# Reading a helical binder against DUF3630: predict, then check

The target is a DUF3630 family protein from Thalassotalea.

Target sequence: MKLTQINSHTVRLDLANQWDQEQALSLSQEILGKLGEHQVIETIAGADRFDCRFRFAEQDFVLHFEHYSESCWIEADDEFNELGIAPLLPVLIKR

Starting binder, a 65-residue minibinder: NLMADIARLTPEAARDIPEALAEAEKEGLSGKQKYQIVVIGLSSLPRRIPQAIERDEREQRERNQ

Predicted starting complex, target first:
């Protein structure tokens, strides 16, 4: 899995395989499993989107899936979090 | 217009997408991958634009007092 950081709060995940909307939940569990200790706060599933809000290292993030563009990305959800997505990068890259 | 307002109020957002695309070009990413970068970069605007607008309106009120 390759990462493309777009800005301090957003990183794109390059999933090697095509996926469809019904796979988003299992993919989210696989991706978040790489983090080790984390807490899923909220999951929102739509026809073409799947969003999973989670807490990692006491910071909140959202894992997003968008079906039409086949995009997958994580965004830091805490506007007071100056670190952005930096805490996630070492964990996602190594695993 | 809306795009000009976005660029004026959130210049970091307007800059982030071109910079990510330049890195993607250097890494040899496909057109589909570059399209995904644009989609993702634009997806944050609904949150960042209201914050920038509120900051701008506060500054204008302070100037007019």
């Amino acid at each position: 899995m390759k990462l493309t950081q777009i800005n301090s709060h957003t990183v794109r995940l390059d999933l090697a395989n095509q996926w469809d909307q019904e796979q988003a939940l299992s993919l989210s569990q696989e991706i978040l499993g790489k983090l080790g200790e984390h807490q899923v706060i909220e999951t929102i599933a739509g026809a073409d989107r799947f969003d999973c809000r989670f807490r990692f290292a006491e910071q909140d993030f959202v894992l997003h899936f968008e079906h039409y563009s086949e995009s997958c990305w994580i965004e830091a959800d805490d506007e007071f979090n100056e670190l952005g997505i930096a805490p996630l990068l070492p964990v996602l890259i190594k695993r | 217009n809306l795009m000009a307002d976005i660029a004026r109020l959130t210049p970091e957002a307007a800059r982030d997408i071109p910079e990510a695309l330049a890195e993607a070009e250097k890494e040899g990413l496909s057109g589909k991958q570059k399209y995904q970068i644009v989609v993702i970069g634009l997806s944050s605007l609904p949150r960042r634009i209201p914050q920038a607008i509120e900051r701008d309106e506060r500054e204008q009120r302070e100037r007019n007092q």

All structures and outcomes below are computed by a model, not measured in a laboratory.

## The middle of helix 2

Predict the direction in which I37F and I40T, made together in the middle of the binder's helix 2, shift affinity for the target.

Result: Downward; the mutant is predicted to bind worse than the starting design. In that design, I37 packs against the target's T4 and I6, while I40 sits over I6, R12, S71 and W73. The mutant's modelled pose is too uncertain to show what replaces those contacts. One plausible reason is that threonine is smaller and more polar than isoleucine, so it fills an oily patch less well, but the pair cannot be separated. The starting design remains the working design.

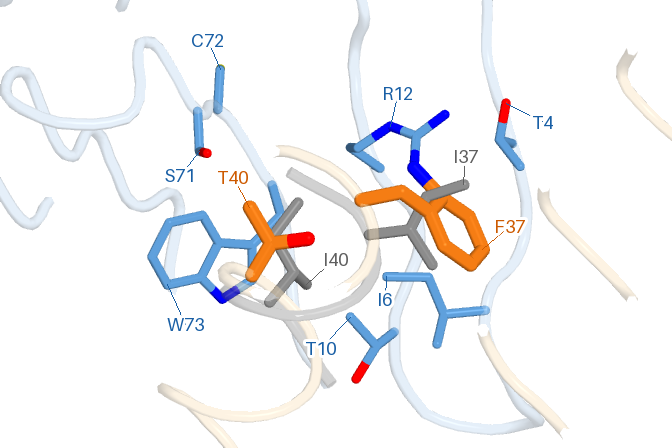
Close-up of I37F and I40T, with the old side chains in gray, the new ones in orange and target residues including T4, I6, R12 and W73 in blue. These views use one predicted model apiece and draw its polar contacts as dashes; the text follows the consensus of the predictions, so the two can differ.

Does the double mutation Y35M and R48W, also on helix 2, impair binding of this binder to the target?

Result: No; binding is predicted to stay about the same. Y35 packs on the target's S69, and R48 only grazes N7. In the mutant, neither M35 nor W48 holds a lasting contact, though the binder's D16 now also packs on I6. Since little was anchored at position 48 and one small contact replaces another, a near-tie is unsurprising. Neither mutation is carried forward.

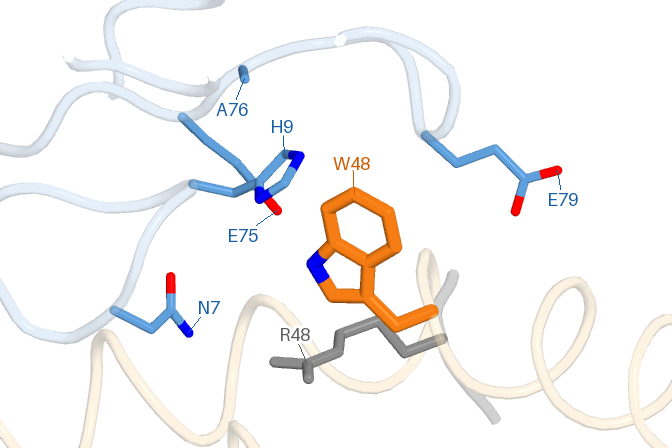
Close-up of R48W, with target residues including N7, H9, E75 and E79.

Do Q33E and P46A, one near the start of helix 2 and one further along it, together make this binder a better binder?

Result: Yes, and by a large predicted margin. Q33 packs on the target's R12 and hydrogen-bonds to D14. E33 keeps the packing and adds a salt bridge to R12, at the price of placing its negative charge close to that of D14. Position 46 has no lasting contact before or after. Nearby, S44 gains a hydrogen bond to E75, and R47 packs on E75 and hydrogen-bonds to the backbone of A76. Opposite charges at E33 and R12 probably help, but the model does not show how much P46A contributes. Both mutations enter the working design.

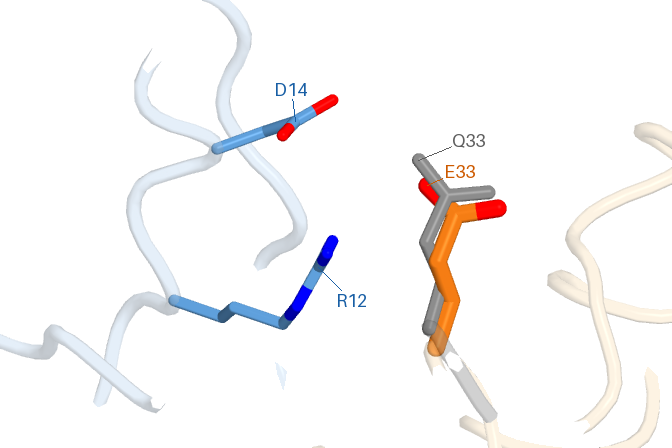
Close-up of Q33E, with the target's R12 and D14.

## The far end of helix 2, and helix 1

Good or bad for binding: R48L, towards the far end of helix 2?

Result: Bad; the mutant is predicted to bind worse. In the current model, R48 forms a salt bridge with the target's E79. L48 has no steady contact, and the binder's Q51 also loses its hydrogen bond to the backbone of D77. Leucine has no charge to offer an acidic residue, which likely accounts for part of the loss. The working design keeps R48.

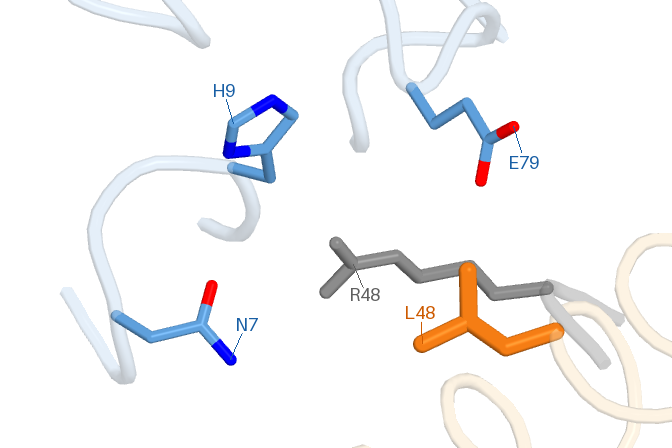
Close-up of R48L, with the target's N7, H9 and E79.

Predict the direction in which T10I, on helix 1, shifts affinity for the target.

Result: Upward; predicted affinity rises. The contacts do not say why, because neither T10 nor I10 has a steady contact with the target, and nothing else at the interface changes notably. The benefit may come from within the binder, but that is a guess. T10I joins the working design.

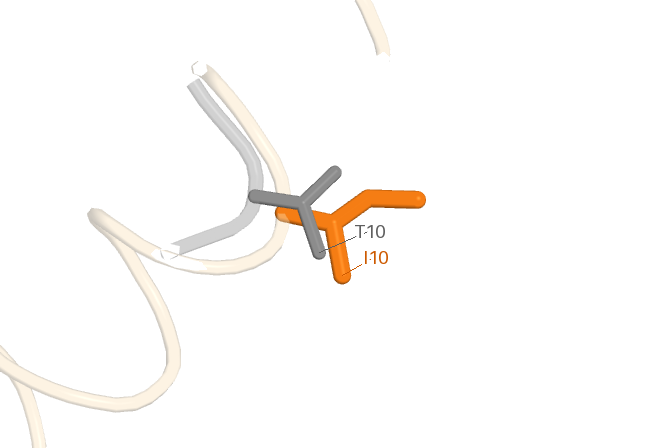
Close-up of T10I, with no target residue close enough to be drawn.

With I10 now in place, does R48L impair binding of this binder to the target?

Result: Yes, binding is again predicted to be impaired. This time R48 is modelled packing on the target's E79 rather than forming a salt bridge, and L48 packs there too. The contact survives, yet the outcome is still worse. A likely reason is that an oily side chain suits an acidic neighbor poorly, even when it touches it. R48 stays.

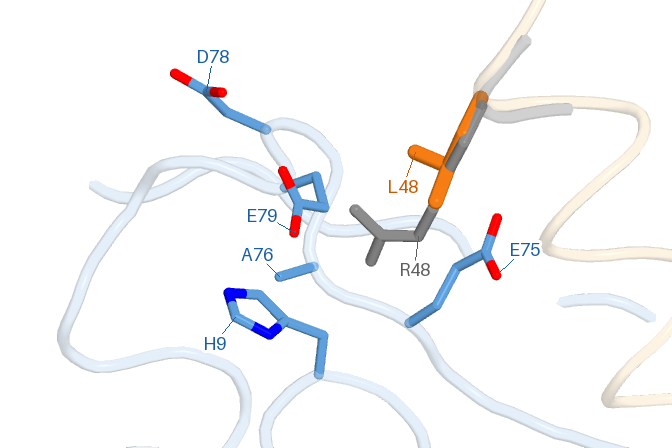
Close-up of R48L in the updated design, with target residues including H9, E75, D78 and E79.

Does D16L, on helix 1, make this binder a better binder?

Result: No, a much worse one by prediction. D16 both packs on the target's N7 and hydrogen-bonds to it; L16 keeps only the packing. Elsewhere, A20 loses its packing on I6 and R55 loses a salt bridge with E79. New contacts do appear, with S44 hydrogen-bonding to N7 and T10 of the target and R47 packing on D77, but they do not make up the difference. Leucine's side chain cannot hydrogen-bond, so it is probably a poor partner for a polar asparagine. D16 stays.

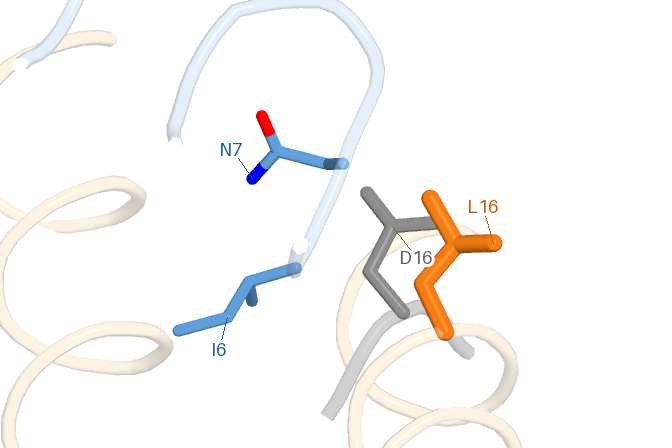
Close-up of D16L, with the target's I6 and N7.

## Across the helix 2 face and back to helix 1

Good or bad for binding: L29V in the loop before helix 2, together with I40K in the helix?

Result: Bad, with a large predicted loss. L29 only grazes the target's K2, T4 and R12, whereas I40 packs on I6, R12, S71 and W73. The mutant has no reliable modelled pose, so its new contacts cannot be read. Lysine brings a positive charge to a patch that holds oily residues and the positively charged R12, which is a likely source of trouble. L29V was not tested alone, so its share is unknown. Neither mutation is kept.

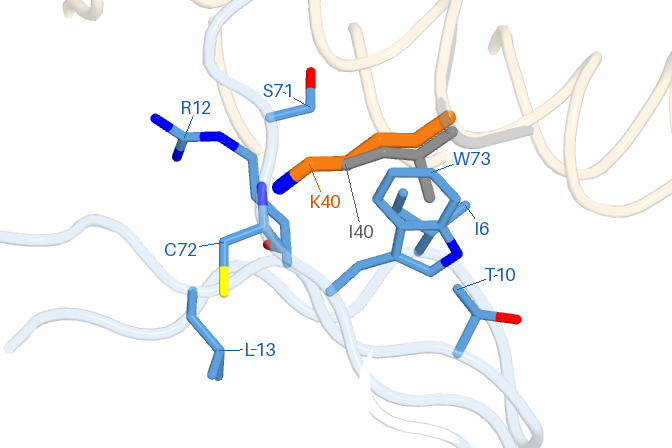
Close-up of I40K, laid onto the earlier design's pose, with target residues including I6, R12, S71 and W73.

Predict the direction in which S44K, on helix 2, shifts affinity for the target.

Result: Downward, and by a large predicted margin. S44 lightly touches the target's T10 and E75; K44 lightly touches N7 and E75. The larger change is around it, where R47 no longer packs on E75 and R55 no longer packs on F80. A positive charge near E75 might have been expected to help, so charge does not explain this result. Lysine's greater size may disturb its neighbors instead. S44 stays.

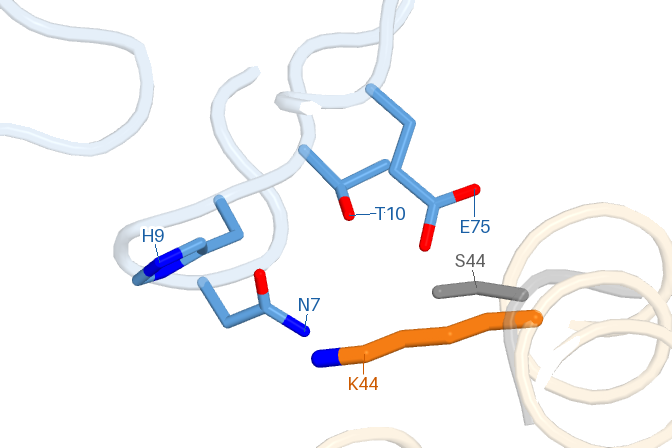
Close-up of S44K, with the target's N7, H9, T10 and E75.

Does R48T impair binding of this binder to the target?

Result: Yes, binding is predicted to be impaired. Both R48 and T48 pack on the target's E79, but the mutant loses the salt bridge between R55 and E79. On helix 1, D5 gains packing on F80 and L9 gains packing on E79, while E12 brings a second negative charge close to E79. Threonine is short and uncharged, so it probably offers this edge less than arginine does. R48 stays.

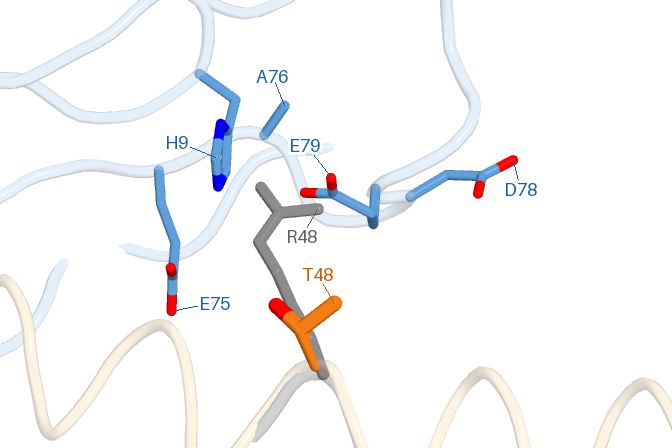
Close-up of R48T, with target residues including H9, E75, D78 and E79.

Does P11A, on helix 1, make this binder a better binder?

Result: Yes, it is predicted to. As with T10I next door, the contacts give no explanation: neither P11 nor A11 has a steady contact with the target. Alanine generally suits a helix better than proline, so a steadier helix 1 is possible, though the model's contacts cannot confirm it. P11A joins the working design.

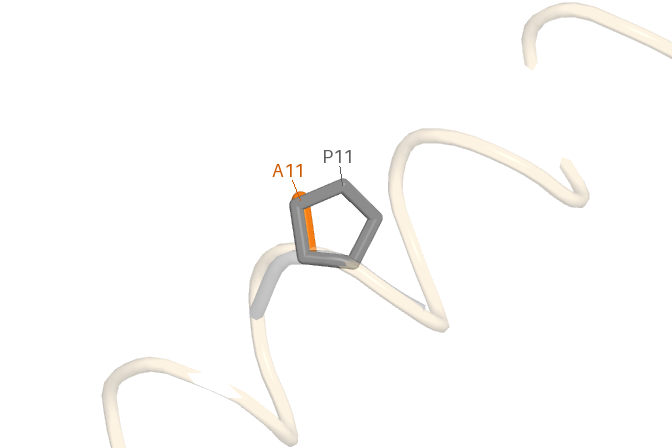
Close-up of P11A, with no target residue close enough to be drawn.

## The target's acidic edge

Good or bad for binding: L29E in the loop, together with R47Q on helix 2?

Result: Bad; the mutant is predicted to bind worse. E29 gains a salt bridge with the target's K2, where L29 only grazed T4 and R12. R47, however, had salt bridges with both E75 and D77 and packed on D77, and Q47 merely brushes H64 and E75. R48 gains a salt bridge with D78 and Q51 packs on D78, while R55 loses its packing on F80. Glutamine is uncharged and cannot replace the salt bridges, which may outweigh the gains, but the two mutations are not separated. Neither is kept.

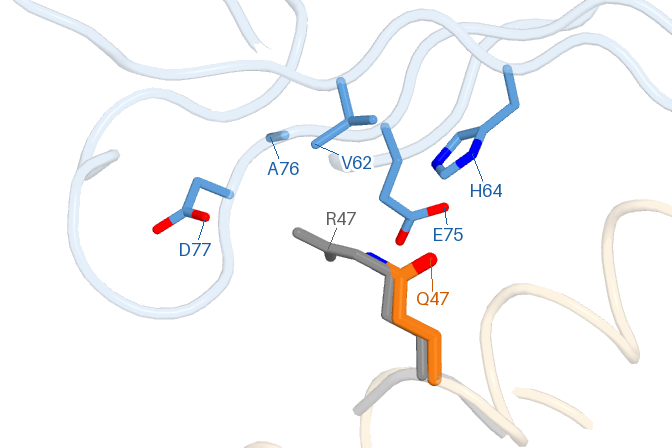
Close-up of R47Q, with target residues including H64, E75 and D77.

Predict the direction in which V39N and R47M, both on helix 2, shift affinity for the target when made together.

Result: Neither direction; affinity is predicted to be about the same. V39 packs on the target's S69, and N39 instead hydrogen-bonds to S69 and E66. R47's salt bridges with E75 and D77 disappear, and M47 packs on H64. I37 also gains packing on T4, R48 a salt bridge with D78 and Q51 packing on D78, while R55 loses F80. Gains and losses may roughly cancel. The working design is unchanged.

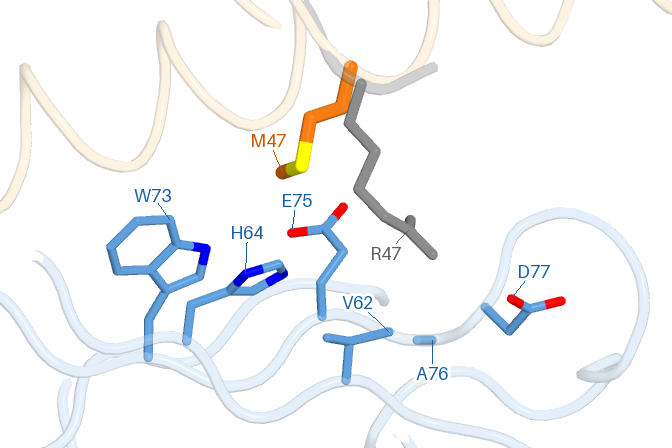
Close-up of R47M, with target residues including H64, W73, E75 and D77.

Do R48Y and P50T, near the far end of helix 2, together impair binding of this binder to the target?

Result: No, the pair is predicted to improve it. R48 is now modelled with a salt bridge to the target's E75 and a hydrogen bond to the backbone of A76. Y48 gives up the salt bridge, keeps the backbone hydrogen bond and packs on H9, D78 and E79. R47 also gains hydrogen bonds to the backbone of A76 and D77. Tyrosine is both large and able to hydrogen-bond, which may make up for the lost charge. Position 50 has no steady contact either way, so any share owed to P50T is unclear. Both mutations enter the working design.

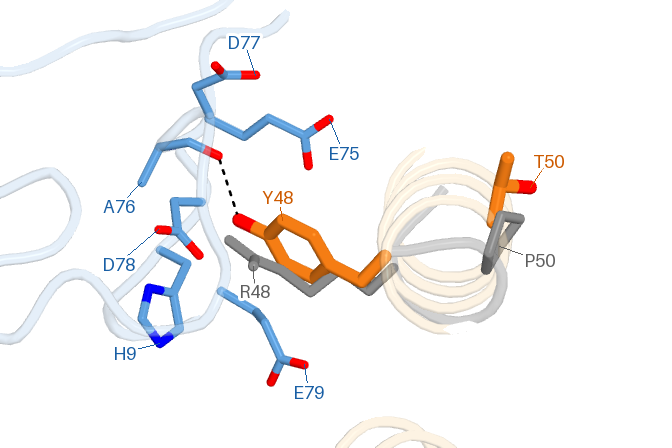
Close-up of R48Y and P50T, with target residues including H9, A76, D78 and E79.

## R12, I6 and D77

Does E33D, near the start of helix 2, make this binder a better binder?

Result: No, it is predicted to be no different. D33 keeps everything E33 has: packing on the target's R12, a salt bridge with it, and an uneasy closeness to D14. Q36 also gains packing on S71. The two side chains carry the same charge and differ only slightly in length, which fits the tie. E33 stays.

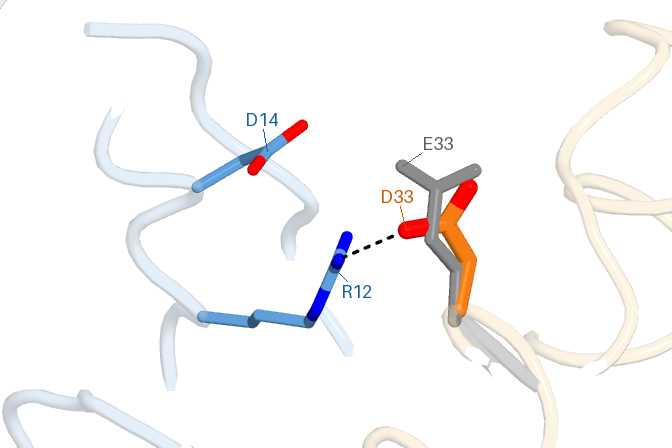
Close-up of E33D, with the target's R12 and D14.

Good or bad for binding: I37K, in the middle of helix 2?

Result: Bad, with a large predicted loss. I37 packs on the target's I6, while K37 only skims T4, I6 and R12. A20, on helix 1, loses its own packing on I6. A charged lysine is a poor match for oily I6 and is likely unwelcome near the positive R12. I37 stays.

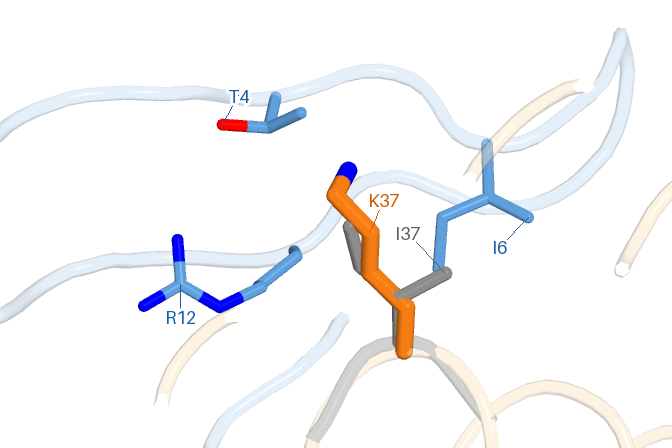
Close-up of I37K, with the target's T4, I6 and R12.

Predict the direction in which Q51W, towards the far end of helix 2, shifts affinity for the target.

Result: Downward; predicted affinity drops. Q51 hydrogen-bonds to the backbone of the target's D77. W51 packs on D78 instead, and R55 loses its salt bridge with E79. The new packing probably does not repay the lost polar contacts. Q51 stays.

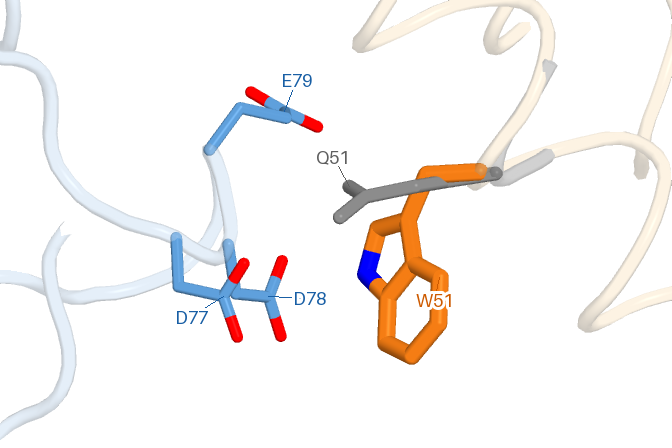
Close-up of Q51W, with the target's D77, D78 and E79.

## What this target wants from a binder

The best design overall is the working design as it now stands, carrying T10I, P11A, Q33E, P46A, R48Y and P50T. It is predicted to bind far better than the starting design.

Final binder sequence: NLMADIARLIAEAARDIPEALAEAEKEGLSGKEKYQIVVIGLSSLARYITQAIERDEREQRERNQ

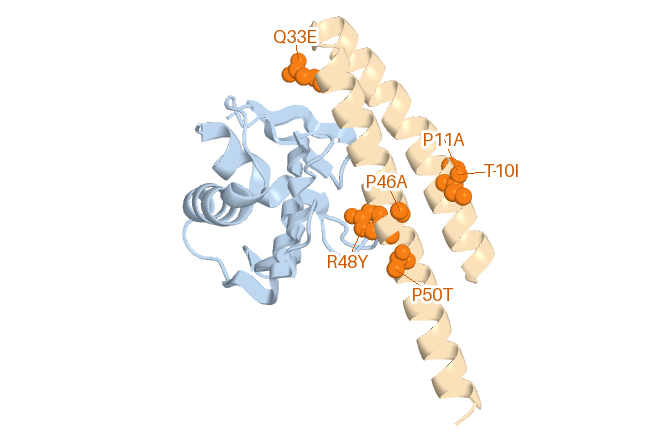
The whole final complex, with the target in pale blue, the binder in pale orange and the side chains that differ from the start as orange spheres.

The predictions favor an oily center on helix 2. I37 and I40 cover the target's I6, with I40 also reaching W73. Lysine at 37 is strongly disfavored. At 40, lysine and threonine each appear only in losing pairs, so the case there is good but less clean.

Beside that center, the predictions favor a negative side chain at position 33 to meet the target's R12. Aspartate and glutamate look equivalent, although the original gain from Q33E came together with P46A. On helix 1, D16 is best kept for its hydrogen bond to N7.

Along the acidic edge, from E75 to E79, the binder does best in these models with polar or positive partners. R47 and R55 form salt bridges there, and Q51 holds the backbone of D77. Replacing R47 gave one loss and one tie, each alongside another mutation, so its importance is less certain. At 48, leucine and threonine fall short of arginine, while tyrosine, tested with P50T, looks better. Tryptophan there, tested with Y35M in the starting design, made little difference, so an aromatic ring alone may not be enough.

What to avoid, on these predictions, is a positive charge in the oily center, a bulky lysine at 44, and the loss of hydrogen bonds at 16 or 51. Finally, T10I and P11A are each predicted to help without touching the target, a reminder that an interface's contacts do not explain everything.